The target is SdhE, an FAD assembly factor from Gammaproteobacteria.

Target sequence: MSQDKYDLRKIKWRSRRGMRELDQLCDNYLENYFEKAPDEEKDLYLSLLDMQDPELYALLMHKAPYPNEAIKALVLKMNPHLLED

Starting nanobody, numbered sequentially along the chain: QVQLVESGGGLVRTGGSLRLSCAASGSVNRLHIWKWYRQAPGLQREWIATIFSRGYTTYASSVEGRFTGSRENEETVYLYLNNLEPEDTAVYYCEVVDIFRGVTYWGQGTQVTVSS

A model of the two together, with the target as the first chain:
Amino acid sequence: MSQDKYDLRKIKWRSRRGMRELDQLCDNYLENYFEKAPDEEKDLYLSLLDMQDPELYALLMHKAPYPNEAIKALVLKMNPHLLED
Amino acid sequence: QVQLVESGGGLVRTGGSLRLSCAASGSVNRLHIWKWYRQAPGLQREWIATIFSRGYTTYASSVEGRFTGSRENEETVYLYLNNLEPEDTAVYYCEVVDIFRGVTYWGQGTQVTVSS
Repeated sequence: MSQDKYDLRKIKWRSRRGMRELDQLCDNYLENYFEKAPDEEKDLYLSLLDMQDPELYALLMHKAPYPNEAIKALVLKMNPHLLED
Repeated sequence: QVQLVESGGGLVRTGGSLRLSCAASGSVNRLHIWKWYRQAPGLQREWIATIFSRGYTTYASSVEGRFTGSRENEETVYLYLNNLEPEDTAVYYCEVVDIFRGVTYWGQGTQVTVSS
């Protein structure tokens, strides 16, 4: 039962924003990083889903400053193209 | 700069129900992570639930199916405690994480006592 703390099906549903760019970044994270992530990072990802689309877009595309190192690390996993800059 | 006040605790009989609330004041927004913990005398603090917006909530296995967390608004969450047992006797705490500042706020707690 401890494995059920994070229900990936519900999280995938709640990750849908209807904006193609954001949906692609969330899908990339869910496919490649989420299940392996420590609980603190999972909670951080889930909290970012509460942001409005313009604010989340600005963060994930690095149009706004990173508030701290934990968010920076998460953003770079969600949008690895930022590493090529 | 965030202050949290838990309320709704009290004395109830086995099988009873309570609704706990956690109300925040100060600079709070919906990006915070809201959690419920409890601590029985002599035991370590136990995580119970994490509440995100729009109805997504995760639970510890010890309370799943009996407890329900919900977010009322940006400043208030609830924890509905059902089918209470004496083992649920504890001080219940609310925690809010300000993810942008990387800081955590705690309330003073509300006592729940379940009698036989």

All structures and outcomes here are computed rather than measured, so real binding may differ.

## Variant 1

Q: What happens when the starting nanobody takes R30K and L31F in CDR1, S53T in CDR2 and F100Y in CDR3?

A: The variant is a poorer predicted binder, and the start remains the baseline. Originally, binder L31 lies against target D50 and M51, S53 hydrogen-bonds to target R14 and D50, and F100 rests on target P67 and I71. The substitutions are chemically conservative, yet no reliable complex emerges, leaving the cause unclear.

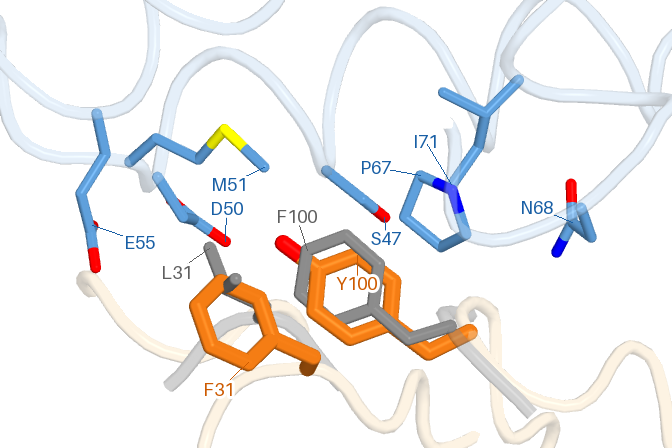
F100Y and L31F near target D50, M51, P67 and I71, with old side chains gray, new ones orange and target residues blue. Throughout, dashed lines are the polar contacts of just the one model drawn; the text goes by what most predictions agree on, which may be fewer bonds.

## Variant 2

Q: How does H32S, alone in CDR1, affect the design?

A: It is predicted to improve binding greatly and becomes the baseline. Neither histidine nor serine keeps contact with the target. Elsewhere, binder R30 gains a salt bridge to target E55, while binder R54 gains a backbone hydrogen bond to target D50 and escapes the like charge of target R17. The smaller side chain may let the loops settle more favorably.

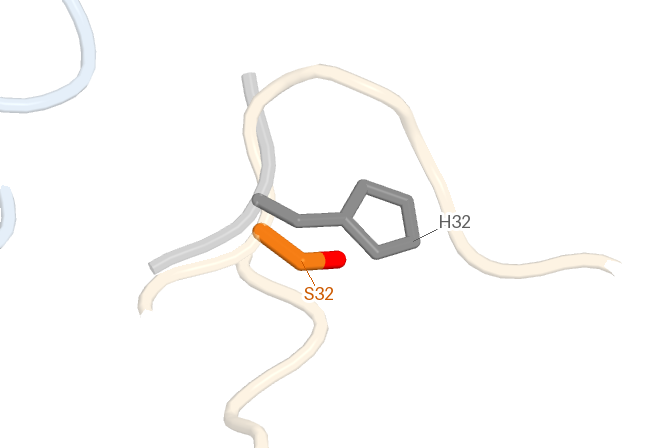
H32S, with no target residue close enough to be drawn.

## Variant 3

Q: What follows from R54F, Y56Q and T58V in CDR2, with F100G in CDR3?

A: A much weaker binder is expected, so the baseline stands. No dependable pose is found. Glutamine lacks the ring that binder Y56 sets against target K10, I11, R14 and L46, and glycine leaves nothing to cover target P67 and I71. Losing both aromatic surfaces is a plausible cause, though untested separately.

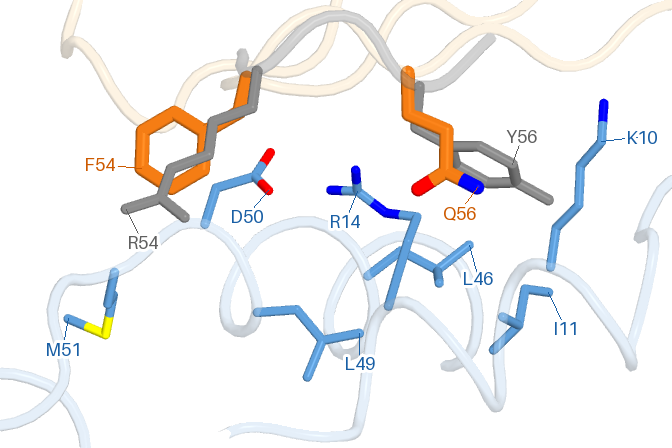
Y56Q and R54F overlaid on the baseline pose, near target K10, I11, R14, L46 and D50.

## Variant 4

Q: How do R30S and L31F in CDR1 fare alongside I99L and F100L in CDR3?

A: They are expected to reduce affinity sharply and are dropped. Binder S30 loses the salt bridge to target E55, and F31 leaves target D50 and M51, only brushing L48 and I71. Both CDR3 leucines keep their backbone hydrogen bonds to target N68, but L100 no longer reaches target I71. Those backbone bonds apparently cannot offset the lost side-chain contacts.

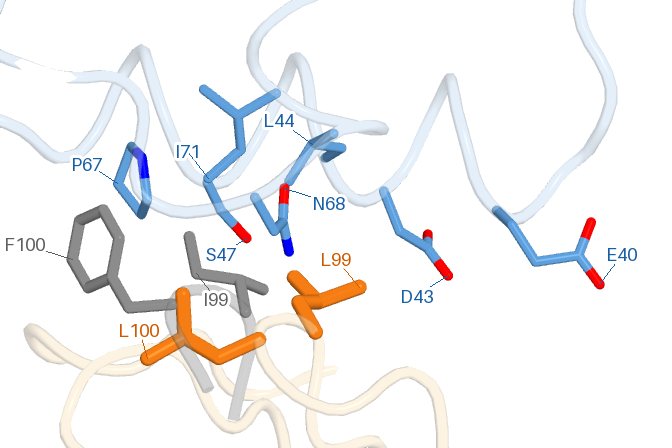
I99L and F100L near target D43, L44, P67, N68 and I71.

## Variant 5

Q: What is the effect of I33H in CDR1, F52I and T58R in CDR2, and F100I in CDR3?

A: The set is predicted to impair binding severely and is discarded. In the baseline, binder I33 and F52 sit against the target helix bearing D43 and S47. The variant has no trustworthy pose. Branched isoleucines may substitute badly for flat rings, and binder R58 may be repelled by target K5.

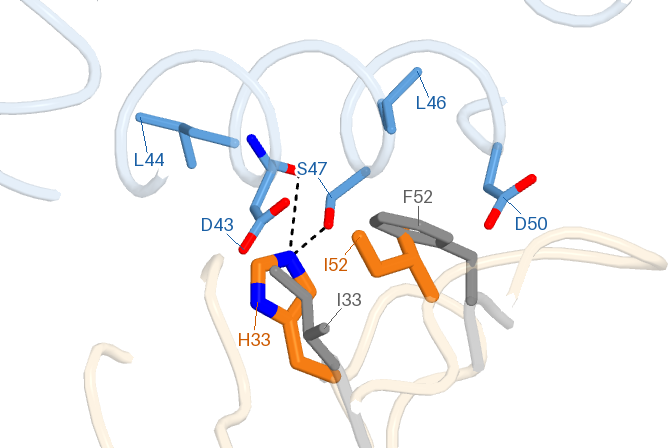
F52I and I33H near target D43, L46 and S47.

## Variant 6

Q: Where do R30W, L31R and I33Y in CDR1, plus Y56W in CDR2, lead?

A: They give a far poorer predicted binder, leaving the baseline unchanged. Binder R31 takes over the salt bridge to target E55 but gives up leucine's packing on target D50 and M51. Binder Y33 keeps isoleucine's partners, while W56 holds target R14 and L46 but loses K10 and I11. Here larger side chains seem to fit less closely.

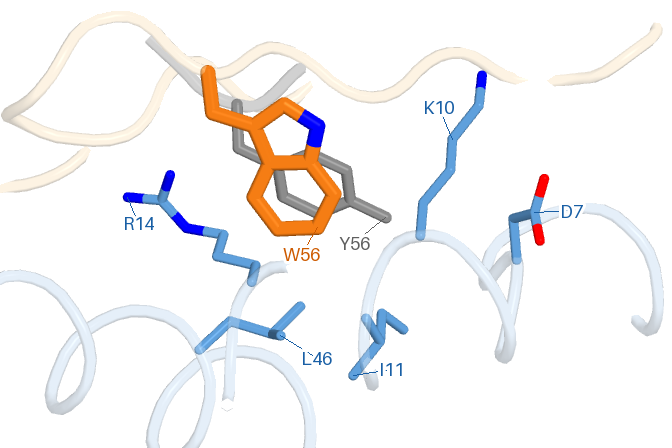
Y56W among target D7, K10, I11, R14 and L46.

## Variant 7

Q: What do L31F, I33P and W34M in CDR1 do together with G102A in CDR3?

A: They are predicted to improve binding, and all join the baseline. Binder F31 still packs against target D50 and M51 but lacks the backbone hydrogen bond to target S47. P33 only grazes target S47, M34 makes no lasting contact, and A102 just reaches target N68. The contacts do not explain the gain; adding proline and replacing glycine might stiffen the loops helpfully.

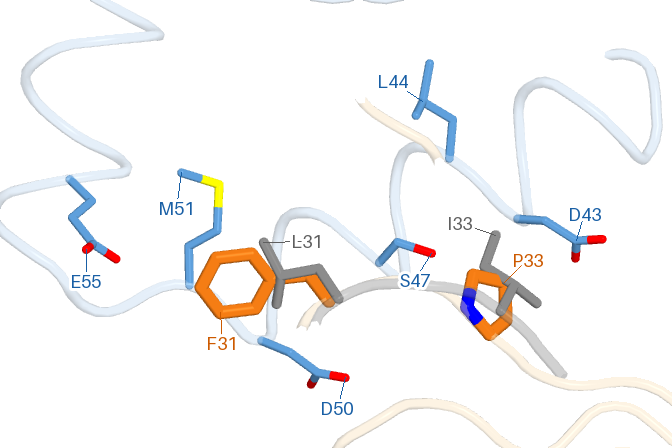
L31F and I33P near target D43, S47, D50 and M51.

## Variant 8

Q: What does F52H in CDR2 do by itself?

A: It is expected to reduce affinity, so phenylalanine stays. Histidine touches the same target residues, D43 and L46, and binder F31 even gains a backbone hydrogen bond to target S47. The smaller, more polar ring probably makes a less favorable partner for the hydrophobic target L46.

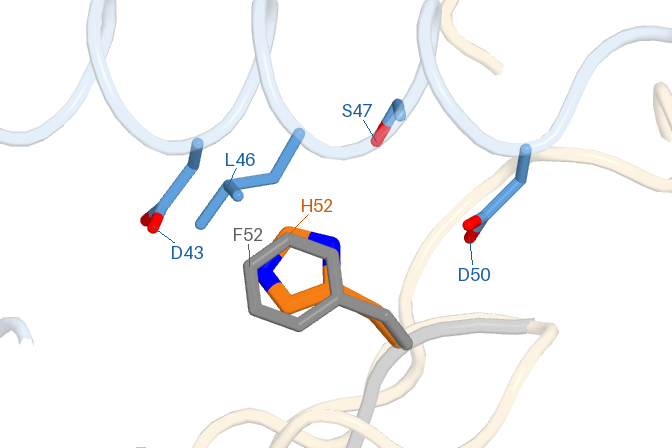
F52H beside target D43, L46, S47 and D50.

## Variant 9

Q: How does the design respond to R30W and F31R in CDR1, R54V in CDR2 and I99L in CDR3?

A: It is expected to be a much weaker binder, and the baseline is kept. No credible complex is modelled. Tryptophan cannot reproduce binder R30's salt bridge to target E55, and valine lacks the reach and polarity of R54 at target D50. Losing these arginines beside an acidic surface may contribute.

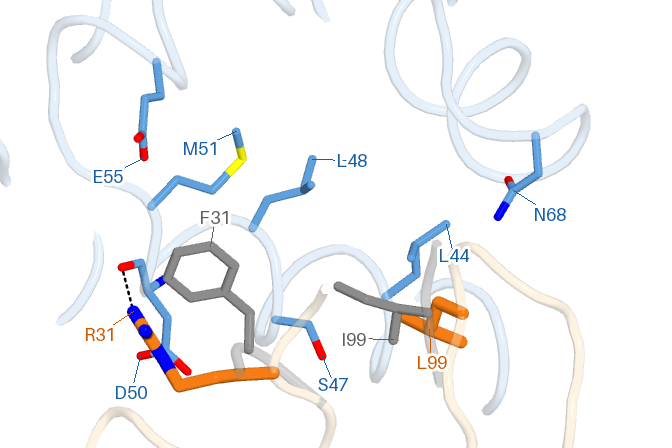
I99L and F31R near target L44, S47, D50, M51 and N68.

## Variant 10

Q: What comes of the single CDR1 substitution P33D?

A: It is predicted to impair binding, so proline is retained. Aspartate turns a faint contact with target S47 into a hydrogen bond. However, binder F31 loses its packing on target D50, S53 loses a hydrogen bond to that residue, and F52 shifts off target D43. A negative charge may be unwelcome near these target aspartates.

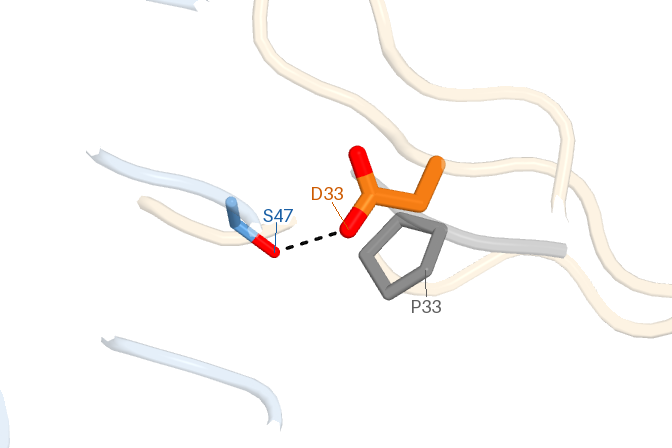
P33D next to target S47.

## Variant 11

Q: What results from V28I in CDR1 with F100W, R101K and T104S in CDR3?

A: The result is a better predicted binder and the new baseline. Binder W100 keeps phenylalanine's contacts with target P67, N68 and I71 and also reaches target M51. I28, K101 and S104 make no lasting target contact. The broader ring covering more hydrophobic surface is the likeliest explanation, although no variant isolates it.

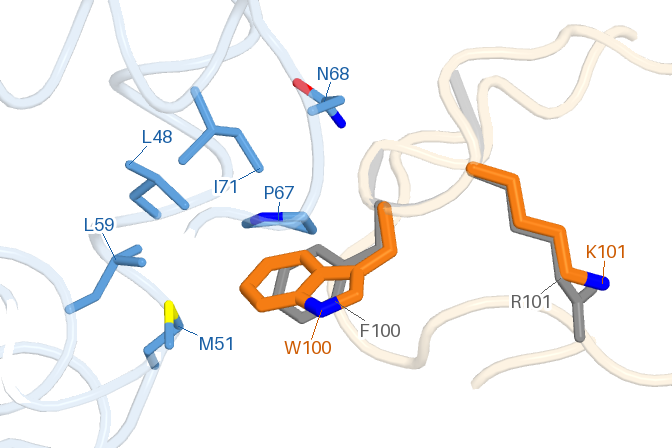
F100W and R101K near target M51, P67, N68 and I71.

## Variant 12

Q: What if CDR2 takes F52K, S53G, Y56T and T58S?

A: Predicted binding is greatly impaired, and none is carried forward. The model finds no convincing pose. The binder loses both rings that flank target L46, along with the S53 hydroxyl that bonds to target D50, which probably strips CDR2 of much of its grip.

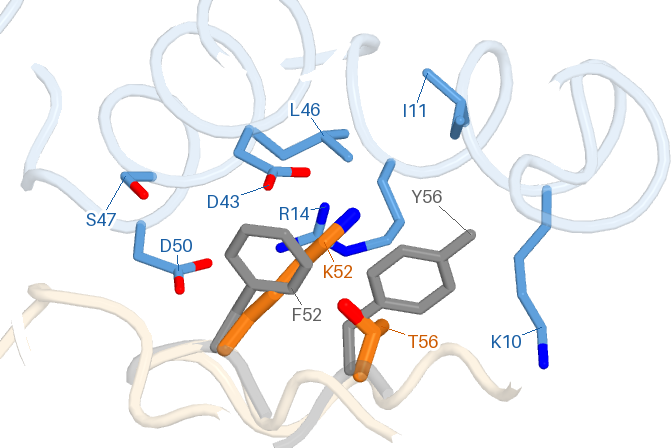
F52K and Y56T overlaid on the baseline pose, near target I11, R14, D43 and L46.

## Variant 13

Q: How do P33H and K35G in CDR1, T58W in CDR2 and A102Y in CDR3 perform?

A: This is a far poorer predicted binder, so the baseline holds. Glycine removes binder K35's salt bridge to target D43, and the nanobody docks differently. Binder W58 moves from target K5 to the hydrophobic patch around M51, P67 and I71, formerly covered by binder W100, while Y102 meets target Y57 and K63. The new contacts seem not to repay those lost.

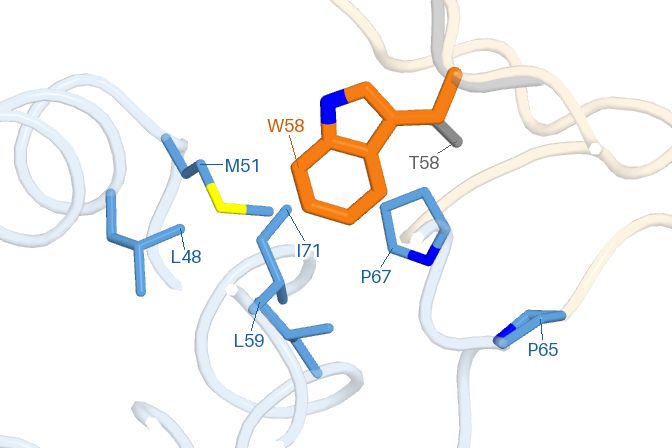
T58W, with the old binder overlaid on the variant's pose, near target L48, M51, L59, P67 and I71.

## Variant 14

Q: What is the outcome of R30S and P33I in CDR1, Y56F in CDR2 and A102G in CDR3?

A: A large drop in affinity is expected, and the set is left behind. No reliable pose is obtained. Serine cannot maintain the salt bridge to target E55, while P33I and A102G reverse part of variant 7, possibly loosening the loops. Their separate effects are unknown.

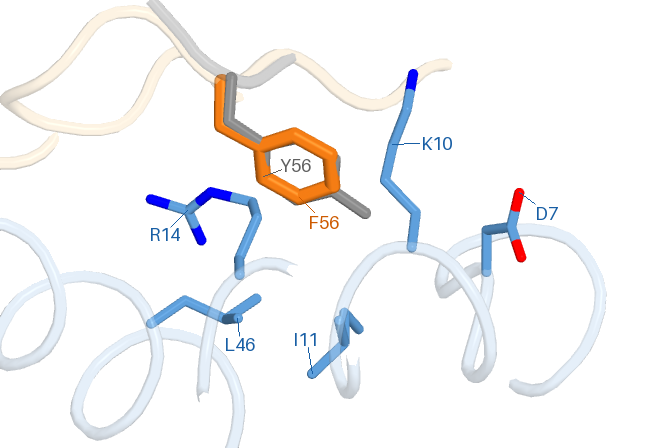
Y56F overlaid on the baseline pose, near target K10, I11, R14 and L46.

## Variant 15

Q: What happens with R30E in CDR1 and F52Y, R54Y and Y59E in CDR2?

A: The variant is expected to be a much weaker binder and is not adopted. Its placement is uncertain. Binder E30 would face target E55 with a like charge, and Y54 removes the positive charge beside target D50. Poorer charge matching is a reasonable suspect.

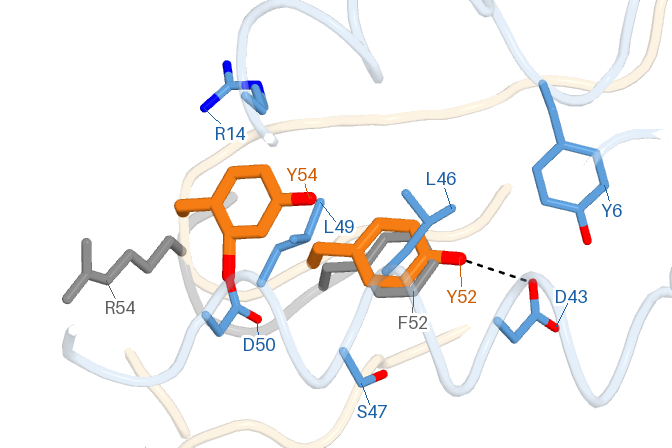
R54Y and F52Y near target R14, D43, L46 and D50.

## Variant 16

Q: What does Y56F in CDR2 do on its own?

A: Predicted binding is essentially unchanged, and the baseline keeps tyrosine. Phenylalanine packs against the same target residues, K10, I11, R14 and L46, suggesting that the ring matters more than the hydroxyl. This substitution alone is therefore unlikely to explain variant 14.

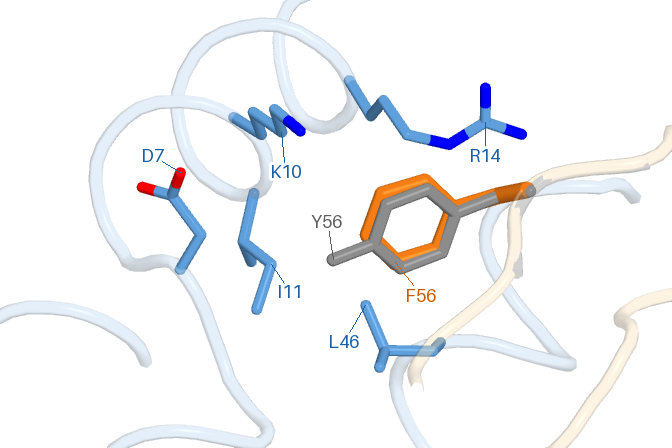
Y56F among target K10, I11, R14 and L46.

## Variant 17

Q: How do F31S in CDR1, F52L in CDR2, and I99L and W100L in CDR3 fare?

A: They are predicted to impair binding heavily, and the baseline stays. No well-defined complex forms in the model. The binder gives up the rings that cover target M51, L46, P67 and I71, and the smaller replacements probably leave too little surface to pack.

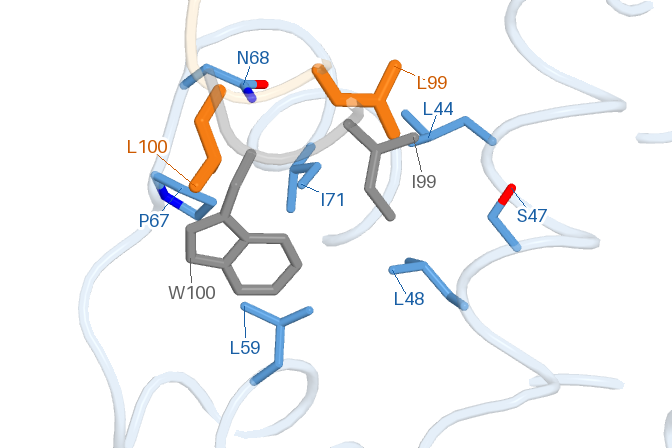
I99L and W100L overlaid on the baseline pose, near target L44, P67, N68 and I71.

## Variant 18

Q: What follows when CDR2 takes F52P, S53N, Y56R and T58D?

A: A far weaker binder is expected, so the baseline is unchanged. The pose shifts: binder P52 leaves target D43 and L46, N53 loses serine's hydrogen bonds to target D50, and R56 moves to target W13. Binder D58 gains a salt bridge to target K10, but K35 loses its bridge to target D43. The new charge pair apparently cannot replace the original fit.

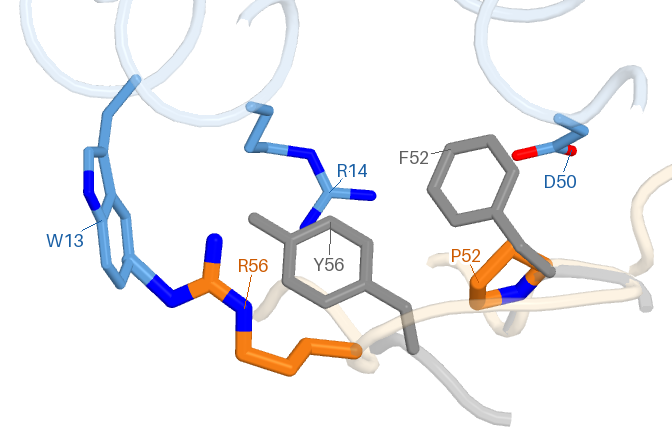
Y56R and F52P, with the old binder overlaid on the variant's pose, near target W13, R14 and D50.

## What the target wants

The best design is variant 11, a far better predicted binder than the start. It carries V28I, L31F, H32S, I33P, W34M, F100W, R101K, G102A and T104S.

Final sequence: QVQLVESGGGLVRTGGSLRLSCAASGSINRFSPMKWYRQAPGLQREWIATIFSRGYTTYASSVEGRFTGSRENEETVYLYLNNLEPEDTAVYYCEVVDIWKAVSYWGQGTQVTVSS

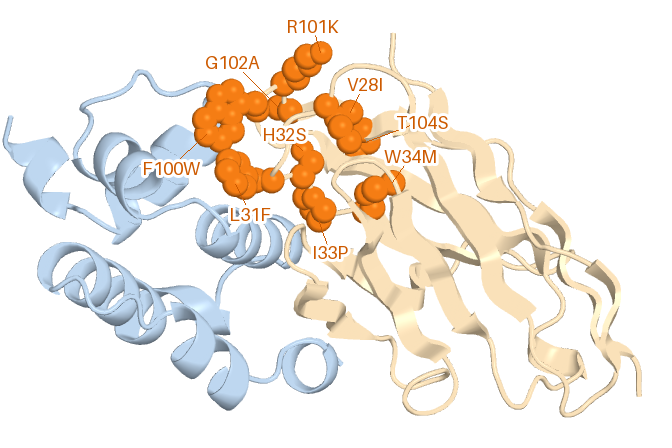
The final complex, with the target pale blue, the binder pale orange and side chains that differ from the start as orange spheres.

The predictions favor aromatic packing bordered by matched charges. In CDR2, binder F52 covers target D43 and L46, and tyrosine or phenylalanine at 56 lies against target K10, I11, R14 and L46. Binder F31 and W100 both meet target M51. I99 and W100 also cover target L44, P67 and I71 while their backbones bond to target N68.

The target's acidic residues suit positive or hydrogen-bonding partners: binder R30 for E55, K35 for D43, and S53 and R54 for D50. Support for these comes mainly from contacts and grouped substitutions. The clearest single gain is serine in place of histidine at binder position 32, which makes no lasting target contact.

The predictions disfavor aspartate at binder position 33 and histidine at 52, each tested alone. They also disfavor combinations that remove the aromatic rings or the charges facing the target's acids, even when a new salt bridge appears.